# A minibinder against phosphoenolpyruvate–glycerone phosphotransferase

The target was phosphoenolpyruvate–glycerone phosphotransferase from Actinomycetes, or possibly one domain of it.

Target sequence: MIGIVVVSHSLELARATAALGRGLVPGLDVRVEIAAGMPGGELGTDATEVAAAIGRADDGDGVLVLTDLGSGVMSAETALDLVNPAVRGRVRVSCAPLVEGFVSAYAAAGIGRTLNTVAEEAERALEFKDTQMVR

Starting binder sequence: SELEKELREELNRLISLLKEYSEKGESAAGSLVNIYQFFKKLKKNGYPEIEKRMFSALKENDPSMYDFLKKEFQ

The two are predicted to dock like this:
Amino acid sequence: MIGIVVVSHSLELARATAALGRGLVPGLDVRVEIAAGMPGGELGTDATEVAAAIGRADDGDGVLVLTDLGSGVMSAETALDLVNPAVRGRVRVSCAPLVEGFVSAYAAAGIGRTLNTVAEEAERALEFKDTQMVR
Amino acid sequence: SELEKELREELNRLISLLKEYSEKGESAAGSLVNIYQFFKKLKKNGYPEIEKRMFSALKENDPSMYDFLKKEFQ
């Protein structure tokens, strides 16, 4: 099953994002790990914590990494240099919107989609949000 | 009732979406939240005919999503 890492400058935002998947679709048993904030509760991201979260999220099937802002992407890409090369080969860092992308990724991972499909659905998350609009 | 009309309209939209994505060979997993919330409304308000039609469409167009939702709501 694809694991998900939520990278955010804010621990509270990451926790609320993760809780949204569990709350909206109970019974999906997706591993969600958090790498958010700095020691002492300050805003920021930490590549060492991202690498650790990737390790916790990985079960051999792959890991999707989502971030709140572009500087979170930098921490996640730096983290890829810190993980085992075999693990790195099954990690995808995505530019998907954090909330909409997380919800789509959580659903896709939970019903057994592959890493590439999970990442693609996260990156196209607005299509599903749009399906409730009258065209 | 107004609620039943809304639920039938939503049913038709969800079925059309599942068919469209199935025909394209694409994943509709991003709609799972909406479909899950829809089943909650059906169960809460007692619309078993609409529920059965939704399960039939899921089984035909997205077996993995069907298996999960069947486990959750049956």

All structures and binding changes here were computed, not measured, and reflect how a predictive model judged each design's interface.

## The arginines and the nonpolar patch

The first design carried Glu26Ile and Asp62Ser and was predicted to bind more weakly than the starting binder, which served as the baseline. Both acids sat in binder loops, where Glu26 formed a salt bridge with target Arg124 and Asp62 with target Arg113. Their neutral replacements only grazed the arginines. Binder Ser64 picked up a hydrogen bond to Arg113, apparently too little to make up for the lost charge pairing.

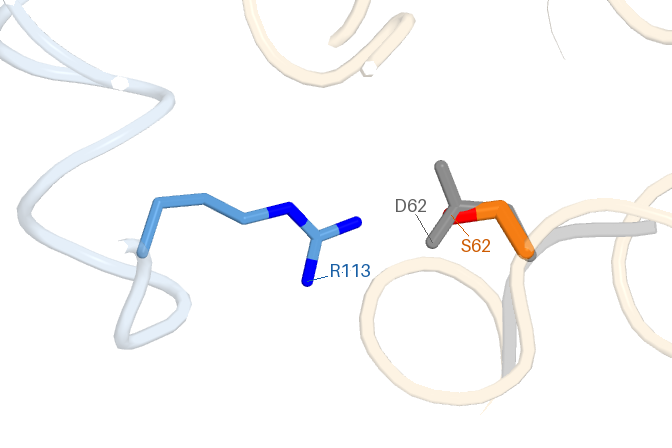
Asp62Ser beside target Arg113, with the old side chain in gray, the new one in orange and the target in blue. In every panel, a dashed line is a polar contact in that particular model; the text follows the consensus of the predictions, so the two can differ.

Glu10Gln, Val33Asp and Gln37Met together also underperformed in silico. On the binder's second helix, Val33 had rested against target Leu24, Val25 and Val103, a greasy surface that aspartate hardly reached and that offers a carboxylate little. Methionine gave up Gln37's hydrogen bond to the Leu24 backbone. Glu10, on the first helix, had been marginal and probably mattered least.

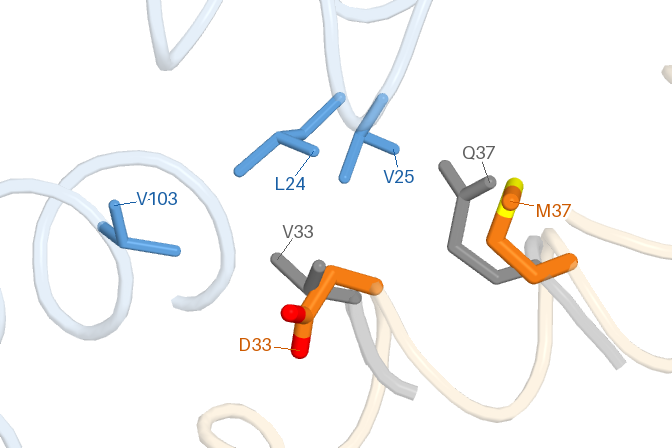
Val33Asp and Gln37Met with target Leu24, Val25 and Val103.

Combining Arg13His, Phe68Gln and Glu72Lys was predicted to be very harmful, and left no reliable docking arrangement. Phe68, on the fourth helix, had lain against target Val25, Gly27, Leu28 and Ile111. Binder Arg13 and Glu72 had made little contact, so trading that aromatic ring for a polar amide was the likeliest cause.

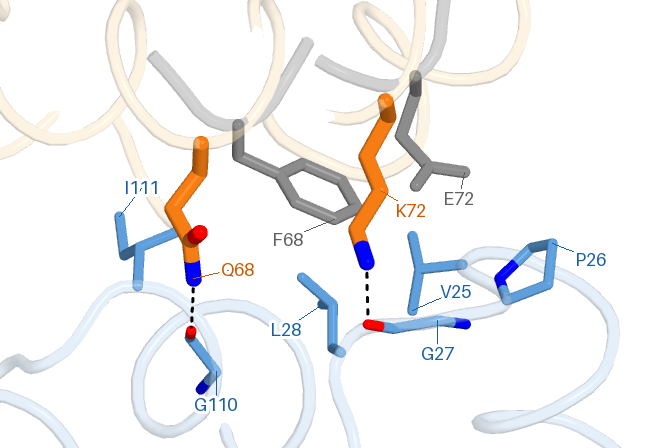
Phe68Gln and Glu72Lys near target Val25, Pro26, Gly27, Leu28, Gly110 and Ile111.

Tyr21Gly with Phe68Ala was predicted to destabilize the complex severely, and again the binder could not be placed with confidence. Tyr21, on the first helix, had leaned on target Phe128. This design thus stripped aromatic rings from separate parts of the interface, and the glycine may also have loosened its helix.

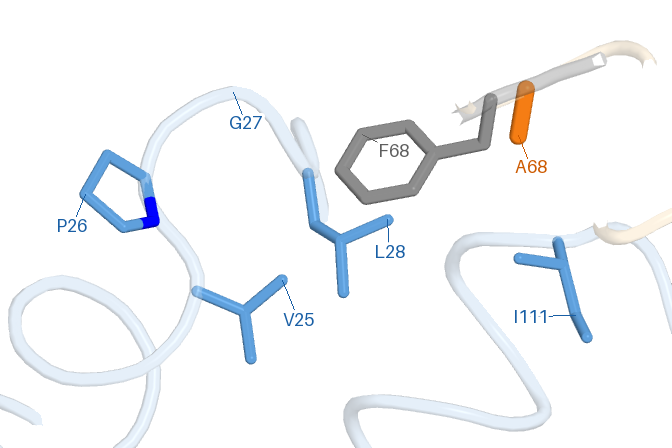
Phe68Ala, overlaid on the baseline's pose, with target Val25, Pro26, Gly27, Leu28 and Ile111.

The pair Val33Pro and Ser64Asp was predicted to strengthen binding and became the baseline. Proline kept valine's contacts with target Val25 and Val103 and reached Ala107, while binder Gln37 now lay against Leu24 in its place. Proline is compact and nonpolar, and is usually easiest to accommodate near the start of a helix, as here. On the fourth helix, Ser64 had only brushed target Ile111 and Arg113, whereas Asp64 joined Asp62 in pairing with that arginine. The added salt bridge was an attractive explanation, but neither substitution was tested alone.

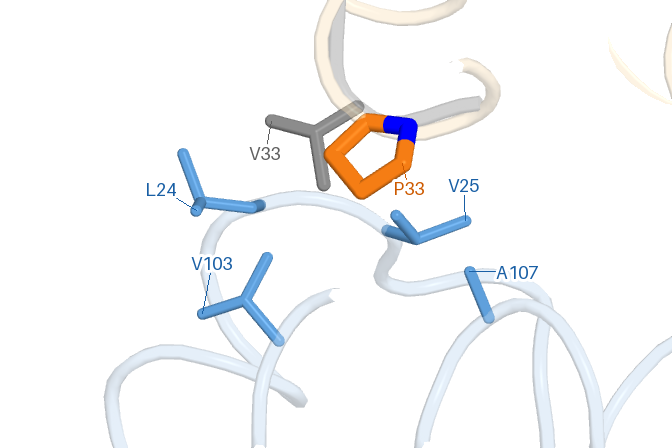
Val33Pro among target Leu24, Val25, Val103 and Ala107.

## The start of the second helix

Glu26His and Leu32Gln were predicted to weaken binding sharply, with no dependable model of the complex. Binder Leu32 had nestled against target Val25 and Ala107, where an amide would probably struggle to find hydrogen-bond partners. Histidine also removed the negative charge facing target Arg124, so either change could have been responsible.

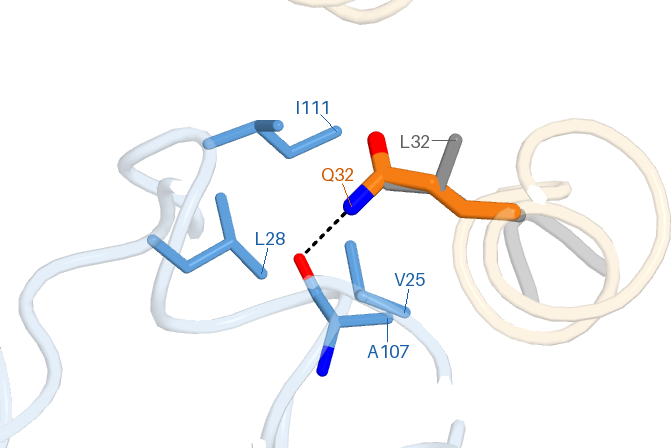
Leu32Gln with target Val25, Leu28, Ala107 and Ile111.

A design with Ala29Met and Phe68Tyr underperformed the baseline in silico. Binder Ala29 had fitted against target Ala108, Ile111 and Arg113 while its backbone hydrogen-bonded to Glu121. Methionine still found nonpolar neighbours, but the backbone bonds from binder positions 29 and 30 to Glu121 disappeared, as though the longer side chain had propped the helix away. Tyr68 gained a hydrogen bond to the target's Pro26 backbone and kept Leu28, but lost the rest of phenylalanine's packing.

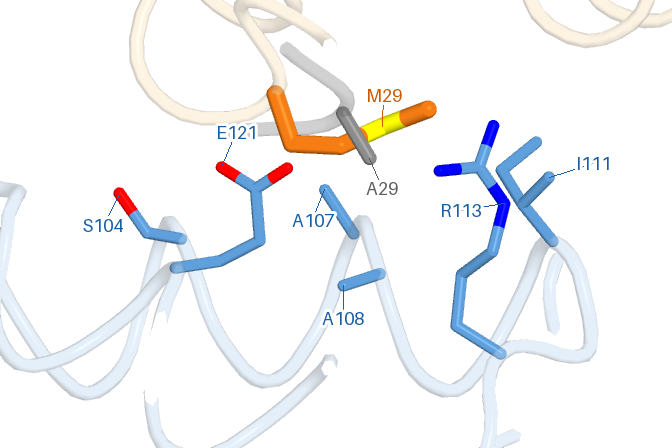
Ala29Met with target Ser104, Ala107, Ala108, Ile111, Arg113 and Glu121.

With Ala29Tyr, Gly30Val and Phe68His, the binder was predicted to bind far more weakly, and no convincing pose emerged. Binder Ala29 and Gly30 had brought their backbone right up to target Glu121, an approach that a large ring and a branched side chain would plausibly obstruct. Histidine also put a smaller, more polar ring on the hydrophobic site of Phe68.

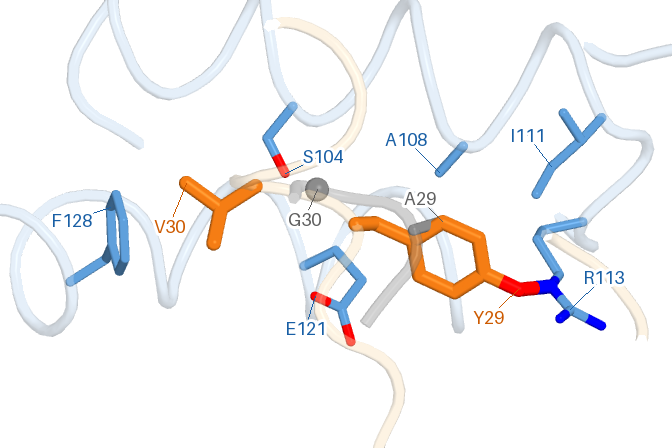
Ala29Tyr and Gly30Val near target Ser104, Ala108, Ile111, Arg113, Glu121 and Phe128.

Arg13Gln plus Leu32Phe was predicted to be strongly harmful, leaving the binder's position uncertain. Arg13 had only skimmed target Thr131 and Val134, so suspicion fell on binder position 32. Phenylalanine is hydrophobic like leucine, but its rigid ring may not have fitted the space beside target Val25 and Ala107.

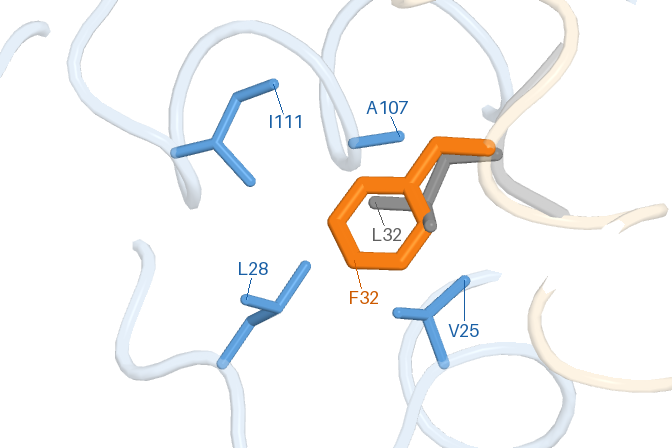
Leu32Phe with target Val25, Leu28, Ala107 and Ile111.

## Around target Glu121 and Phe128

Ala28His with Ser31Val outperformed the baseline in silico and replaced it. In the loop before the binder's second helix, Ala28 had scarcely met target Glu121 and Phe128, but histidine settled against the Phe128 ring. Ser31 had touched that ring, while Val31 made no consistent contact. Elsewhere, binder Ala29 gained target Ala107 and Asp64 gained Ile111, as hydrogen bonds from binder Tyr21 and Ser27 to target Glu127 and Arg124 were lost. These mixed changes did not clearly explain the result.

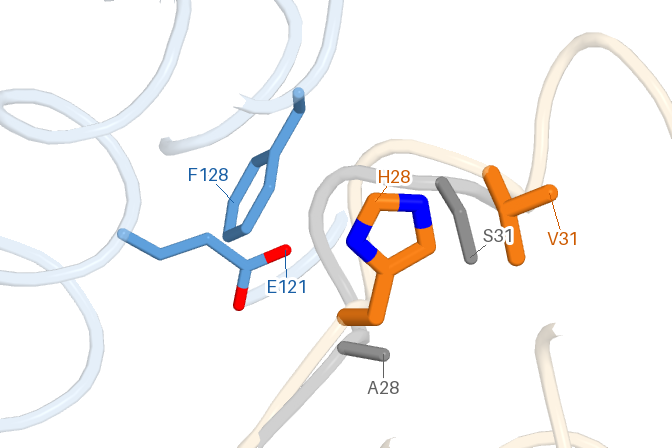
Ala28His and Ser31Val with target Glu121 and Phe128.

Arg13Lys and Gly30Ser were predicted to be harmless but no real help, so the baseline stayed. Neither side chain at binder position 13 engaged the target steadily. Ser30 kept glycine's backbone bond to target Glu121, added hydrogen bonds to Ser104 and Glu121, and touched Phe128. Binder Val31 also reached Phe128, but Tyr21 came off it and Asp64 left Ile111, which may have cancelled the gains.

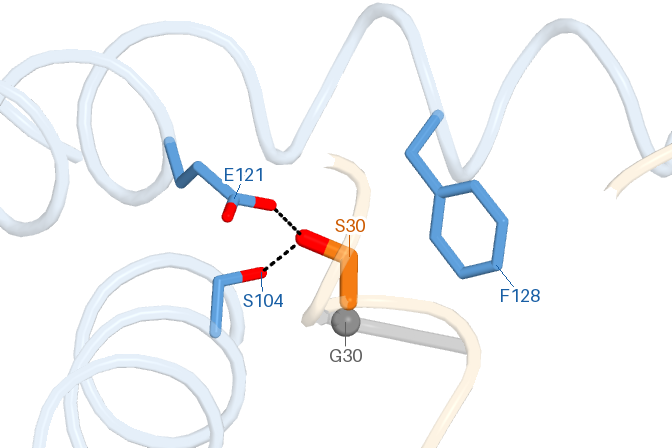
Gly30Ser with target Ser104, Glu121 and Phe128.

The next design combined Arg13Lys, His28Ala and Gly30Ser, was predicted to bind more tightly, and was carried forward. Ala28 surrendered histidine's contact with target Phe128, and Lys13 remained uninvolved. Ser30 again bonded to target Ser104 and Glu121, and both it and binder Val31 met Phe128, this time without Tyr21 letting go. Only His28Ala separated this design from the previous one, so alanine was preferred in this background. Perhaps His28 and Ser30 had crowded each other around Phe128, making either workable but the combination unrewarding.

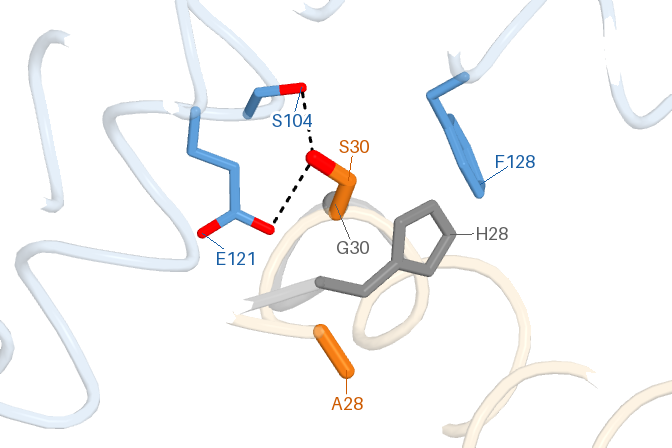
Gly30Ser and His28Ala with target Ser104, Glu121 and Phe128.

## The flanking contacts and the hydrophobic centre

Glu26Val, Leu32Tyr and Asp64Val were predicted to destabilize the complex greatly. The valines could not maintain the salt bridges from binder position 26 to target Arg124 or from position 64 to Arg113. Tyr32 retained target Val25 and Leu28 but exchanged Ala107 for Ile111, while binder Ala29 lost Ala107 and Phe68 lost Val25. The larger ring seemed to disturb its neighbours, though its effect could not be separated from that of the missing charges.

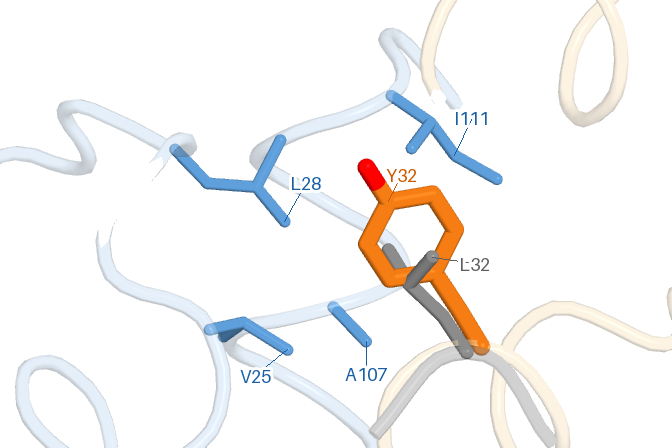
Leu32Tyr with target Val25, Leu28, Ala107 and Ile111.

Tyr21Trp and Asp62Glu, both conservative substitutions, were predicted to weaken binding. Glu62 preserved the salt bridge to target Arg113, but tryptophan lay against target Thr131 rather than Phe128. Binder Pro33 gained packing, while Ala29 lost target Ala107 and Phe68 lost Ile111. One or both of the larger side chains may have nudged the binder out of its fit.

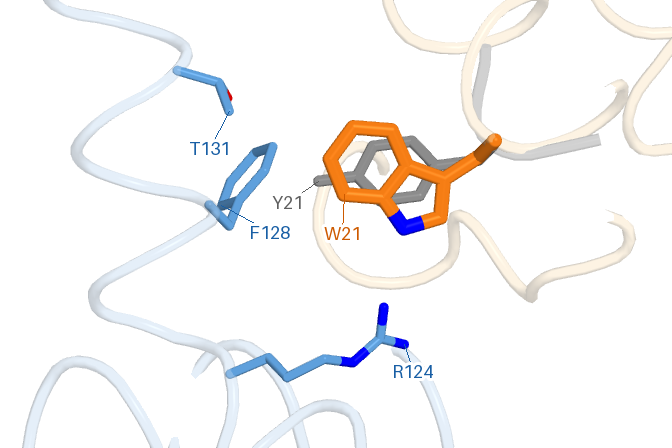
Tyr21Trp with target Arg124, Phe128 and Thr131.

For Glu26Trp with Asp62Met, the predicted effect was very harmful. Trp26 spread across target Arg124, Glu127, Phe128 and Thr131, and the binder's first helix gained contacts nearby. However, the original residues' salt bridges were gone, and Met62 found no lasting partner. Binder Ser27 also lost its hydrogen bonds to target Arg113 and Glu121, as did the Ala29 backbone to Glu121. Broader packing apparently could not replace this polar network.

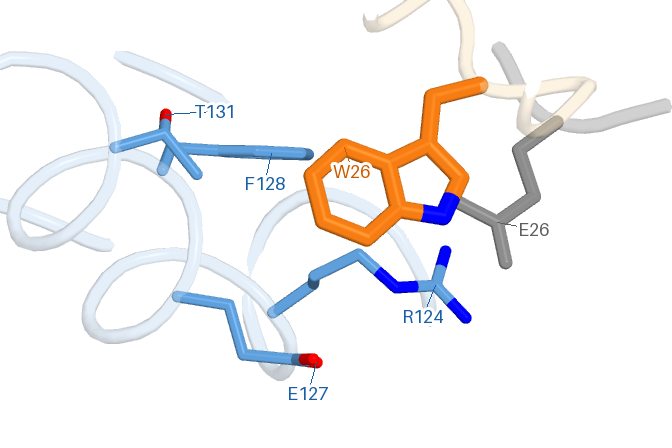
Glu26Trp with target Arg124, Glu127, Phe128 and Thr131.

Leu32Ile with Phe68Arg underperformed badly in silico and yielded no trustworthy pose. Both original residues had packed against target Val25 and Leu28. Arginine brought a charge to that nonpolar surface, not far from target Arg113, and was the more obvious suspect. Isoleucine, which branches closer to the backbone than leucine, may also have fitted poorly.

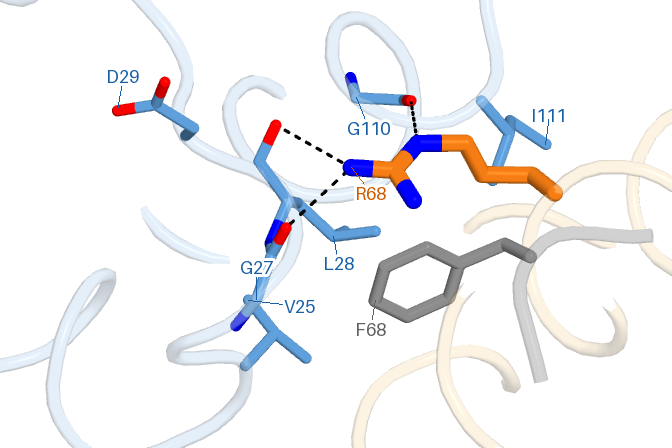
Phe68Arg near target Val25, Gly27, Leu28, Asp29, Gly110 and Ile111.

## The complex as a whole

The best design was the one made with Arg13Lys, His28Ala and Gly30Ser. It was predicted to bind much more tightly than the start, with a confidently modelled interface. Because position 28 had returned to alanine, its net substitutions were Arg13Lys, Gly30Ser, Ser31Val, Val33Pro and Ser64Asp.

Final binder sequence: SELEKELREELNKLISLLKEYSEKGESAASVLPNIYQFFKKLKKNGYPEIEKRMFSALKENDPDMYDFLKKEFQ

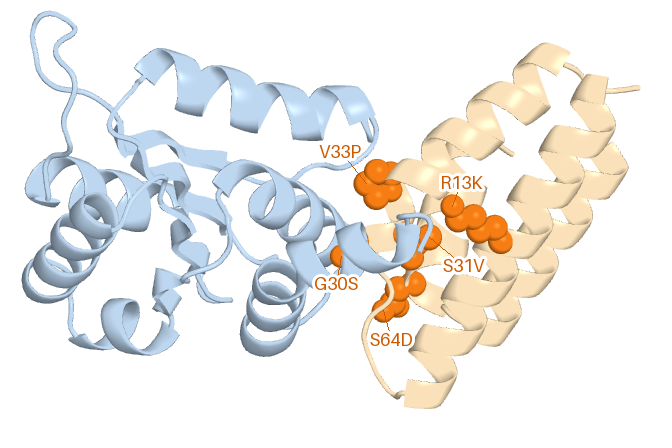
The final complex, with the target in pale blue, the binder in pale orange and side chains that differ from the start as orange spheres.

## What this target wants from a binder

The predictions favored hydrophobic side chains of the right shape over the target's Val25 to Leu28 loop, Ala107 and Ile111. Binder Leu32 and Phe68 filled that role, supported by Pro33, Tyr36 and the hydrogen bond from Gln37 to the target's Leu24 backbone. Every design that replaced Leu32 or Phe68 fared worse, although each also carried other substitutions.

Near target Glu121, the predictions favored small residues that let the binder's backbone approach closely: alanine at 29 and serine at 30, the latter paired with alanine at 28. Binder Ser27 added hydrogen bonds to Glu121 and Arg113, while Tyr21 and Val31 covered target Phe128. The target's arginines were best met by acids, with binder Glu26 facing Arg124 and both Asp62 and Asp64 facing Arg113.

The predictions argued against polar or charged groups at binder positions 32, 33 and 68, rings at 32, and bulk at 29 or branching at 30. They also disfavored giving up the acids, even for a large side chain that touched more of the target.